# Side-chain swaps in a minibinder against a YqcC family protein

The binder covers a patch of loops and helices on a YqcC family protein from Oceanospirillales. One long target loop mixes acidic side chains with exposed proline, phenylalanine and valine. Beside it, a helix presents tyrosine, glutamine and arginine, and a largely nonpolar area lies where another helix meets a second loop.

Target sequence: MTTGRNHISMLLVDLRVEMERLDLWSEHYPSEEAMASVEPFAVDTMDLEQWLQFFFIARLQAILDAQAPLPASCEIAPYAEQRFQDRADTTNLIRIIQKIDAAVTESK

Starting binder, 91 residues: SPEDDRAYGMPSGGEELLEEYLQRMLRLVLRLIRRYDRELGHKIPEALERARRETERAIEAFEAGRISMKKAIARLLDIAEKLRKAREAAQ

Computed backbone of the complex, before any changes:
Amino acid sequence: MTTGRNHISMLLVDLRVEMERLDLWSEHYPSEEAMASVEPFAVDTMDLEQWLQFFFIARLQAILDAQAPLPASCEIAPYAEQRFQDRADTTNLIRIIQKIDAAVTESK
Amino acid sequence: SPEDDRAYGMPSGGEELLEEYLQRMLRLVLRLIRRYDRELGHKIPEALERARRETERAIEAFEAGRISMKKAIARLLDIAEKLRKAREAAQ
């Protein structure tokens, strides 16, 4: 139980570090309208990397900080694989996302 | 939960939930195509035509069994993103 959450916490750090290395980490916060999107991945208002930074990492870190229940499912990798298929330097990014998907799903 | 839909990606598990997600993504892409055609049709006709064609190809490939349902959803998400970016670039 605790090791699973610690593992997820470490993977979120790995994700941020890799996004920074790939120049996918932004200093610009999306508009309030963009953040209000009701669509999956907020795909109608932001890129996958913005969603990772401003929705996913932020929300999951808050859950971990509060020791709240983890989400029932997490599956980002199929979209990430498609989104970055033409960018060869993203192999490690995709691997980290796959590990997060698995770790969150298994921690139930 | 609507919060889970926005925050944690595709539903994992049951085929029925994933099928509902696929239909939701298809409806979204078609809605965006219609809206952006109305707003900017003469400015991005090639992006709109590409989005229509790629959507048809993704659905055909899924129905033919050549790609998984998750892969079809991923393609629809990518189409939506690319179309949004073309709209943003034209404004």

All structures and binding effects here come from computation, not measurement. Each candidate is built on the template, meaning the best design so far, and is compared with it. Swaps are always in the binder.

## Candidate 1: Y8S and R75K

Per the model, Y8S with R75K probably impairs recognition of the target. In the template, binder loop residue Y8 lies against target F56, R59, P71 and C74, and its backbone hydrogen-bonds to that of target E75. Serine only grazes target W51, and nearby binder M10 loses its own backbone bond to E75 and its contact with target P78.

Binder R75, in helix 4, hardly reaches target Q82, and lysine makes no lasting contact. Loss of the aromatic ring is the likelier cause, although the swaps are not tested separately. Neither is kept.

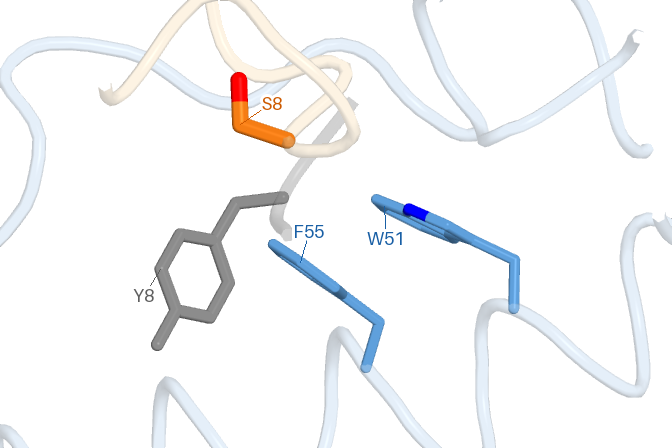
Y8S near target W51 and F55, with the old binder laid onto the new pose, the old side chain gray, the new one orange and target residues blue. Here and below, any dashes link polar atoms that lie close in one sampled model; the text follows the consensus of the predictions, so the two can differ.

## Candidate 2: R6Y and M10I

It seems from the prediction that the R6Y and M10I variant binds more strongly than the template. In helix 1, R6 touches target V38 and hydrogen-bonds with target S37 and W51, whereas tyrosine rests on target P40. In the binder loop, isoleucine preserves methionine's backbone bond to target E75 and its contact with P78, and also reaches target F41.

Elsewhere, binder R24 gains a salt bridge to target E39, while binder E3 loses one to target R59. Better nonpolar coverage of P40 and F41 may explain the gain, but neither swap can take the credit alone. Both enter the template.

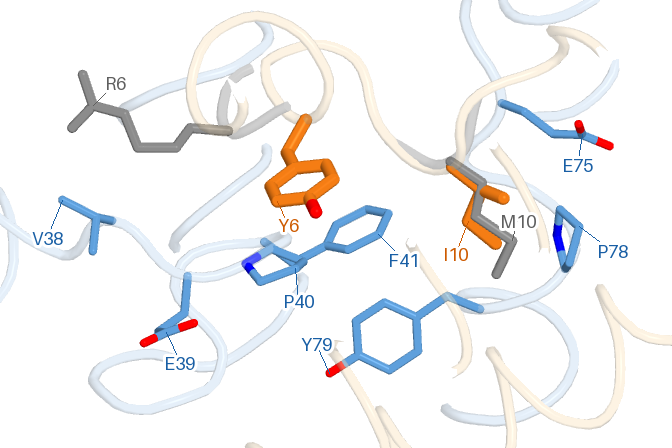
M10I and R6Y with target V38, E39, P40, F41, E75, P78 and Y79.

## Candidate 3: A7W and S12T

The binder with A7W and S12T is predicted to be a hit comparable to the template. In helix 1, A7 hydrogen-bonds through its backbone to target R59, and tryptophan leans against that arginine instead. Loop residue S12 gives up a hydrogen bond to target S73 as threonine settles against target E75. Trading polar bonds for surface contact brings no apparent net benefit, and the template stays.

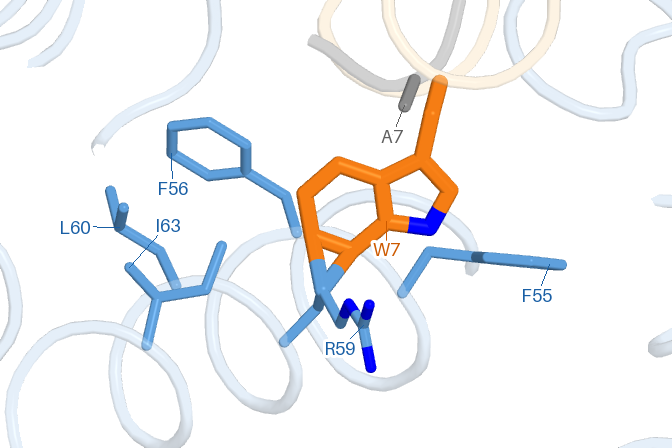
A7W beside target F55, F56, R59, L60 and I63.

## Candidate 4: S12A

Should S12A be made, recognition of the target is expected to continue essentially unaltered. Removing the hydroxyl from this loop position removes the hydrogen bond to target S73, leaving alanine to skim S73 and E75. That bond seems to be worth little, perhaps because water can satisfy the same groups. The swap is not carried forward.

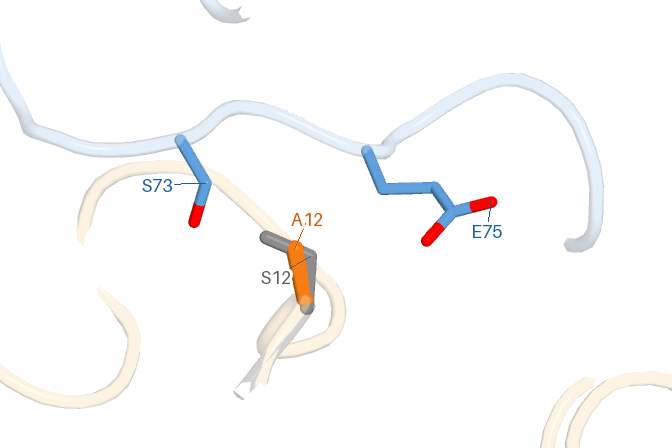
S12A next to target S73 and E75.

## Candidate 5: E3D

Per the model, E3D probably leaves recognition of the target intact. In helix 1, E3 touches target V38, while the shorter aspartate finds no regular partner. The neighbouring segment shifts: binder Y6 moves from target P40 to P71 and A72, and binder Y8 gains a backbone bond to target S73. This end of the binder appears to have several similarly acceptable placements. The template keeps E3.

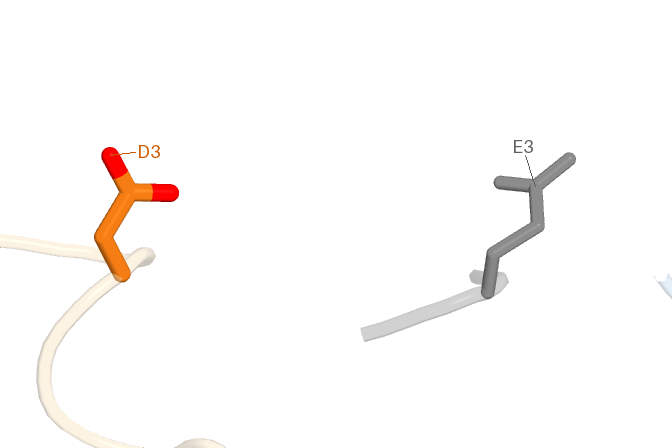
E3D with the old binder laid onto the new pose and no target residue near enough to draw.

## Candidate 6: A74R and R84A

It seems that the A74R and R84A variant, as modelled, binds far less strongly than the template. Both positions are in helix 4. A74 sits against target P78 and Q82. R84 lies along the acidic target loop, hydrogen-bonding to the backbone of V43 and M46 and forming a salt bridge with D47.

The variant cannot be placed reliably on the target, so any explanation rests on the old contacts. Alanine cannot reproduce the polar network at 84, and arginine may be too bulky at 74. Either could be responsible, and both are dropped.

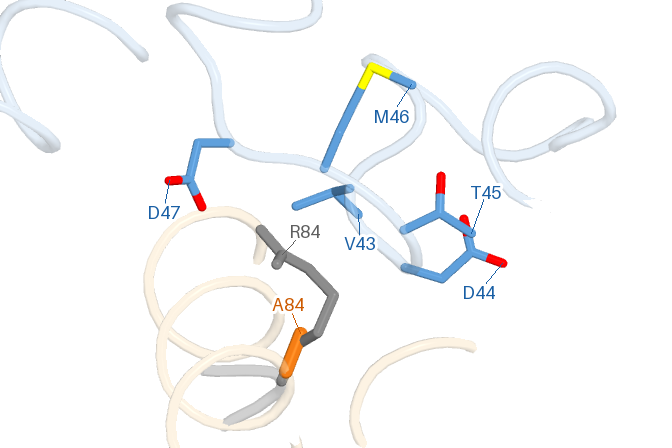
R84A against target V43 through D47, with the variant laid onto the earlier design's pose.

## Candidate 7: Y6L

The binder with Y6L is a hit on a par with the template in the prediction. Tyrosine's contact with target P40 disappears, and leucine forms no persistent replacement from helix 1. Meanwhile binder Y8 picks up target R59, and binder I10 picks up target E75. A ring at position 6 therefore looks dispensable, though this does not show whether the earlier gain comes from adding I10 or removing R6. Y6 stays.

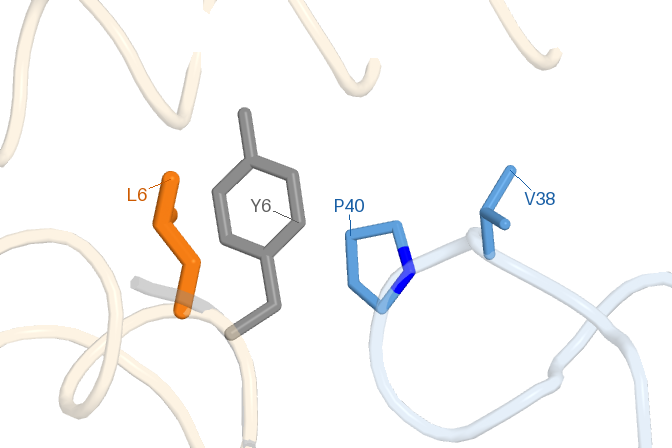
Y6L near target V38 and P40.

## Candidate 8: Y36W

Should Y36W be made, predicted recognition will remain much the same. This helix 2 position is at the rim of the interface, where tyrosine and tryptophan alike only brush target D44. The larger ring apparently finds no further surface to cover, and it is not adopted.

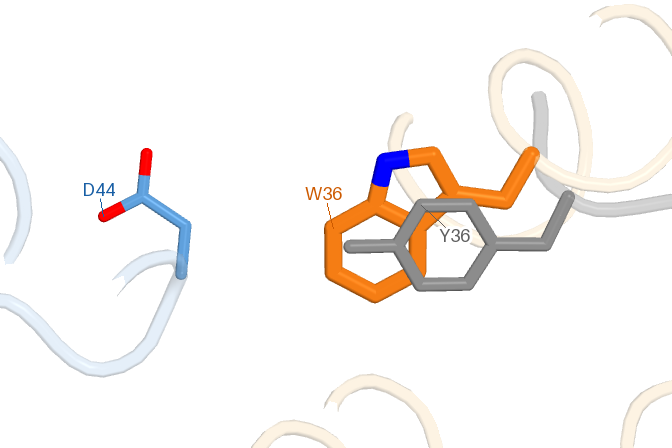
Y36W beside target D44.

## Candidate 9: E3Q and R24F

Per the model, E3Q with R24F probably impairs recognition severely. From helix 2, R24 hydrogen-bonds to the backbone of target V38, pairs with E39 and lies across P40. Phenylalanine could in principle cover a proline, but it offers neither a charge nor a side-chain hydrogen-bond donor.

No trustworthy bound arrangement emerges for this variant. Binder E3 merely touches target V38 and tolerates aspartate, which points to R24F as the likelier cause without isolating it. The template is unchanged.

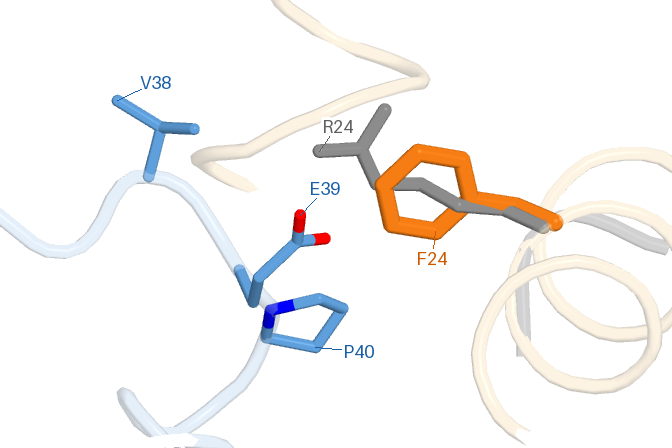
R24F at target V38, E39 and P40, with the variant superimposed on the earlier design's pose.

## Candidate 10: Y21I and E81I

It seems from the calculation that the Y21I and E81I variant binds much less strongly than the template. In helix 2, Y21 covers target P40, a contact that isoleucine does not maintain. In helix 4, E81 hydrogen-bonds to target Y79 and forms a salt bridge with R83, although it also sits near the like charges of target D47 and E49.

Isoleucine at 81 touches target V43 and D47, removing the repulsion along with the polar bonds. Binder I10 also loses target P78. The cost could arise at either swapped position or both, and neither swap is retained.

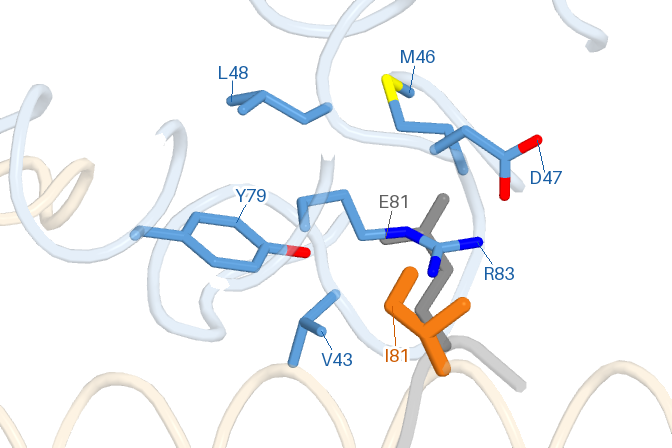
E81I among target V43, M46, D47, L48, Y79 and R83.

## Candidate 11: K71Q

The binder with K71Q is computed to be a similar hit to the template. In helix 4, K71 hydrogen-bonds to target Q82, whereas glutamine has no consistent contact. Binder D78 forms a bond to Q82 instead, which may offset the loss. The template keeps K71.

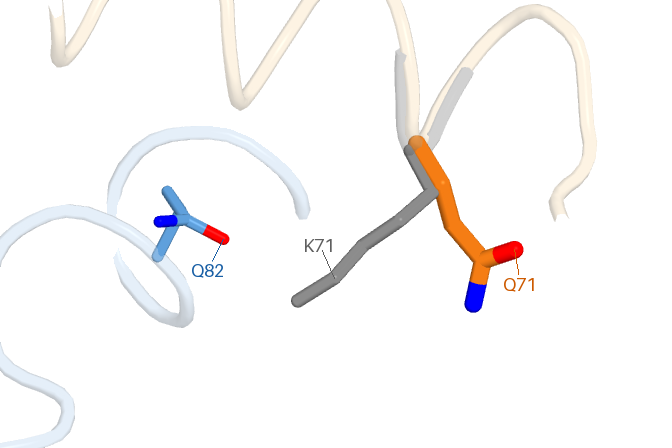
K71Q near target Q82.

## Candidate 12: A74Q

Should A74Q be made, recognition of the target is predicted to deteriorate. Alanine fits where helix 4 meets target P78 and Q82. Glutamine still touches P78 and adds hydrogen bonds with both residues, but binder K70 no longer rests against target E75, and binder Y6 leaves target P40.

A plausible reading is that the longer side chain disturbs a close fit, costing more than the new bonds return. That would also be consistent with the result for the pair containing A74R. Alanine stays.

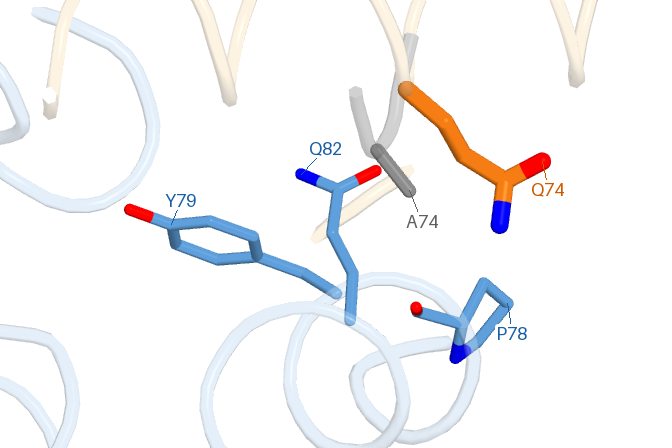
A74Q facing target P78, Y79 and Q82.

## Candidate 13: A7G

Per the model, A7G probably preserves recognition of the target. The backbone bond from this helix 1 position to target R59 disappears, and glycine makes only glancing contact with target P71, A72 and S73. As with E3D, binder Y8 gains a backbone bond to S73, again suggesting a segment that can resettle at little cost. The swap is set aside.

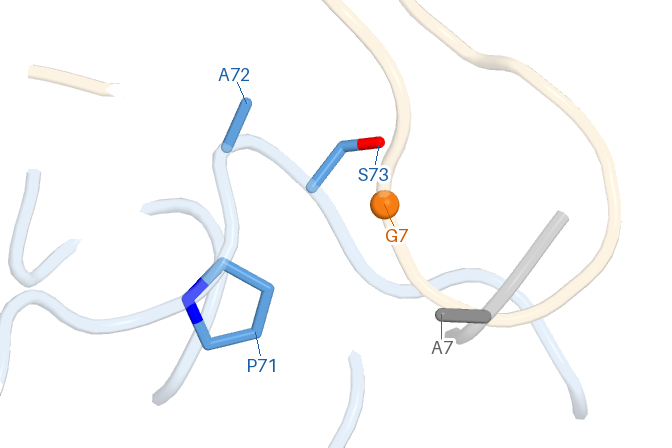
A7G near target P71, A72 and S73, with the old binder laid onto the new pose.

## Candidate 14: D78H

It seems that the modelled D78H variant binds about as strongly as the template. In helix 4, aspartate lies against target Q82. Histidine keeps that contact, adds a hydrogen bond to Q82 and reaches target R83. The contacts do not explain why these additions bring no gain. D78 remains.

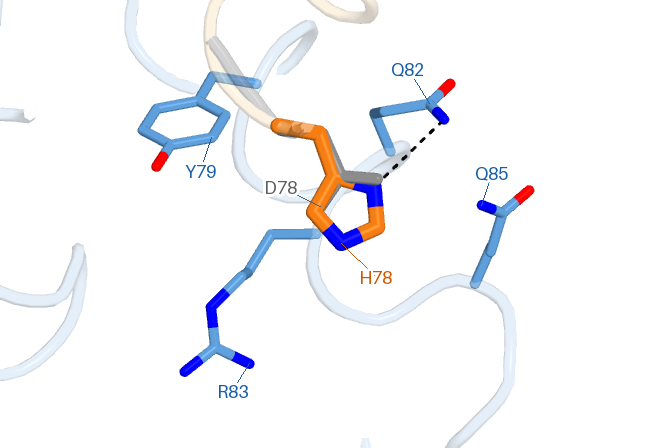
D78H with target Y79, Q82, R83 and Q85.

## Candidate 15: P11S and K70G

The binder with P11S and K70G is predicted to be a far weaker hit than the template. In helix 4, K70 lies along target E75 and forms a salt bridge with it, which glycine cannot do. Binder P11 has no regular target contact but may stiffen the loop carrying Y8 and I10.

The model finds no dependable placement for the variant. The lost charge pair and a more flexible backbone are both plausible causes, and this pairing cannot separate them. Both swaps are discarded.

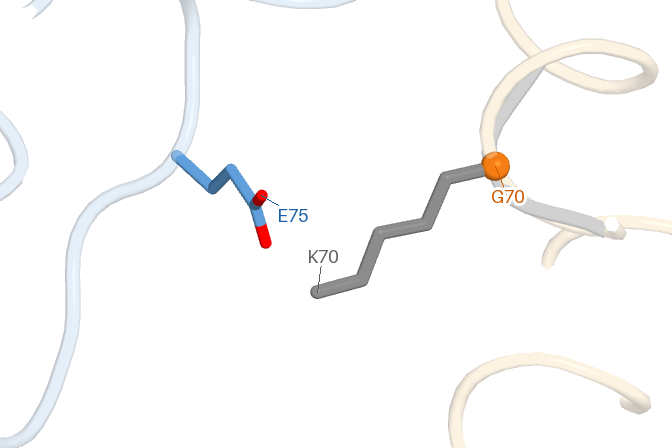
K70G beside target E75, with the variant laid onto the earlier design's pose.

## Candidate 16: E81H

Should E81H be made, recognition of the target is expected to improve. Glutamate at this helix 4 position bonds with target Y79 and R83 but brings a negative charge close to target D47 and E49. Histidine gives up the salt bridge and the Y79 bond, rests against D47 and R83, and hydrogen-bonds to R83.

The likely benefit is relief from repulsion while a polar link to R83 survives. Isoleucine also removes the charge but cannot make that link, although its pairing with Y21I clouds the comparison. E81H is carried forward.

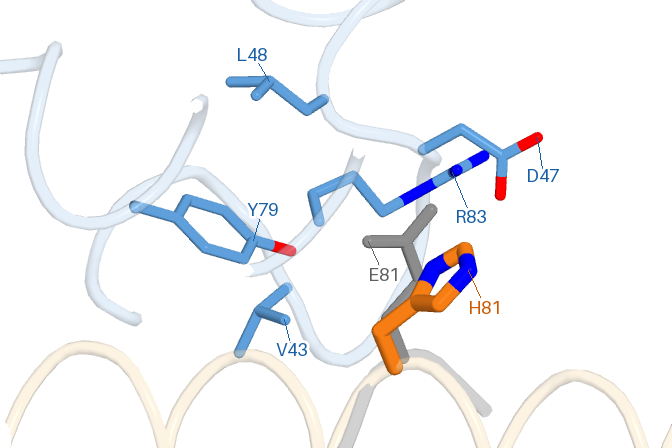
E81H among target V43, D47, L48, Y79 and R83.

## The design with R6Y, M10I and E81H

The best design overall carries R6Y, M10I and E81H. It is predicted to bind better than the starting binder, and its interface is modelled with confidence.

Final sequence: SPEDDYAYGIPSGGEELLEEYLQRMLRLVLRLIRRYDRELGHKIPEALERARRETERAIEAFEAGRISMKKAIARLLDIAHKLRKAREAAQ

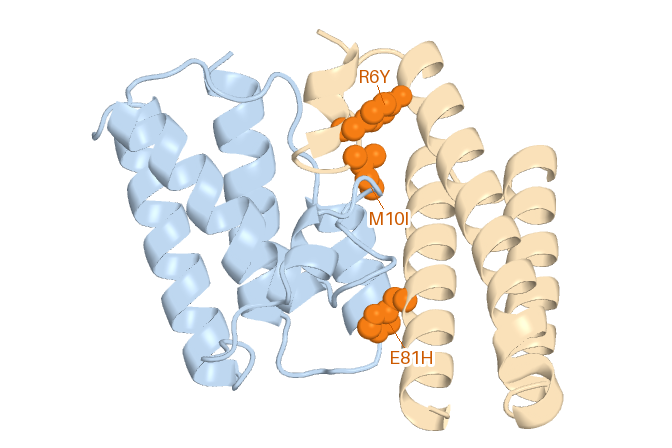
The whole final complex, with the target pale blue, the binder pale orange and the side chains from R6Y, M10I and E81H as orange spheres.

## What this target wants from a binder

The predictions favor a binder loop with an aromatic residue at 8, against target F56, R59 and P71, and a nonpolar residue such as isoleucine at 10, against target F41 and P78. Binder Y21 and M25 cover target P40, and binder L77 covers target F41, V43 and Y79, though M25 and L77 are never varied.

Around these, the favored designs place positive side chains opposite the target's acids: binder R24 and R31 at E39, K70 at E75, and R84 and K85 at D47. Position 74 does best small, as alanine. Position 81, between target D47 and R83, does best with histidine, which can hydrogen-bond without adding negative charge.

The predictions argue against bulk at 74 and against giving up binder Y8, Y21, R24, K70 or R84, although the evidence for those five comes from paired swaps. Binder positions 3, 6, 7, 12, 36, 71 and 78 each accept at least one replacement with little predicted effect, so an extra contact there should not be assumed to help.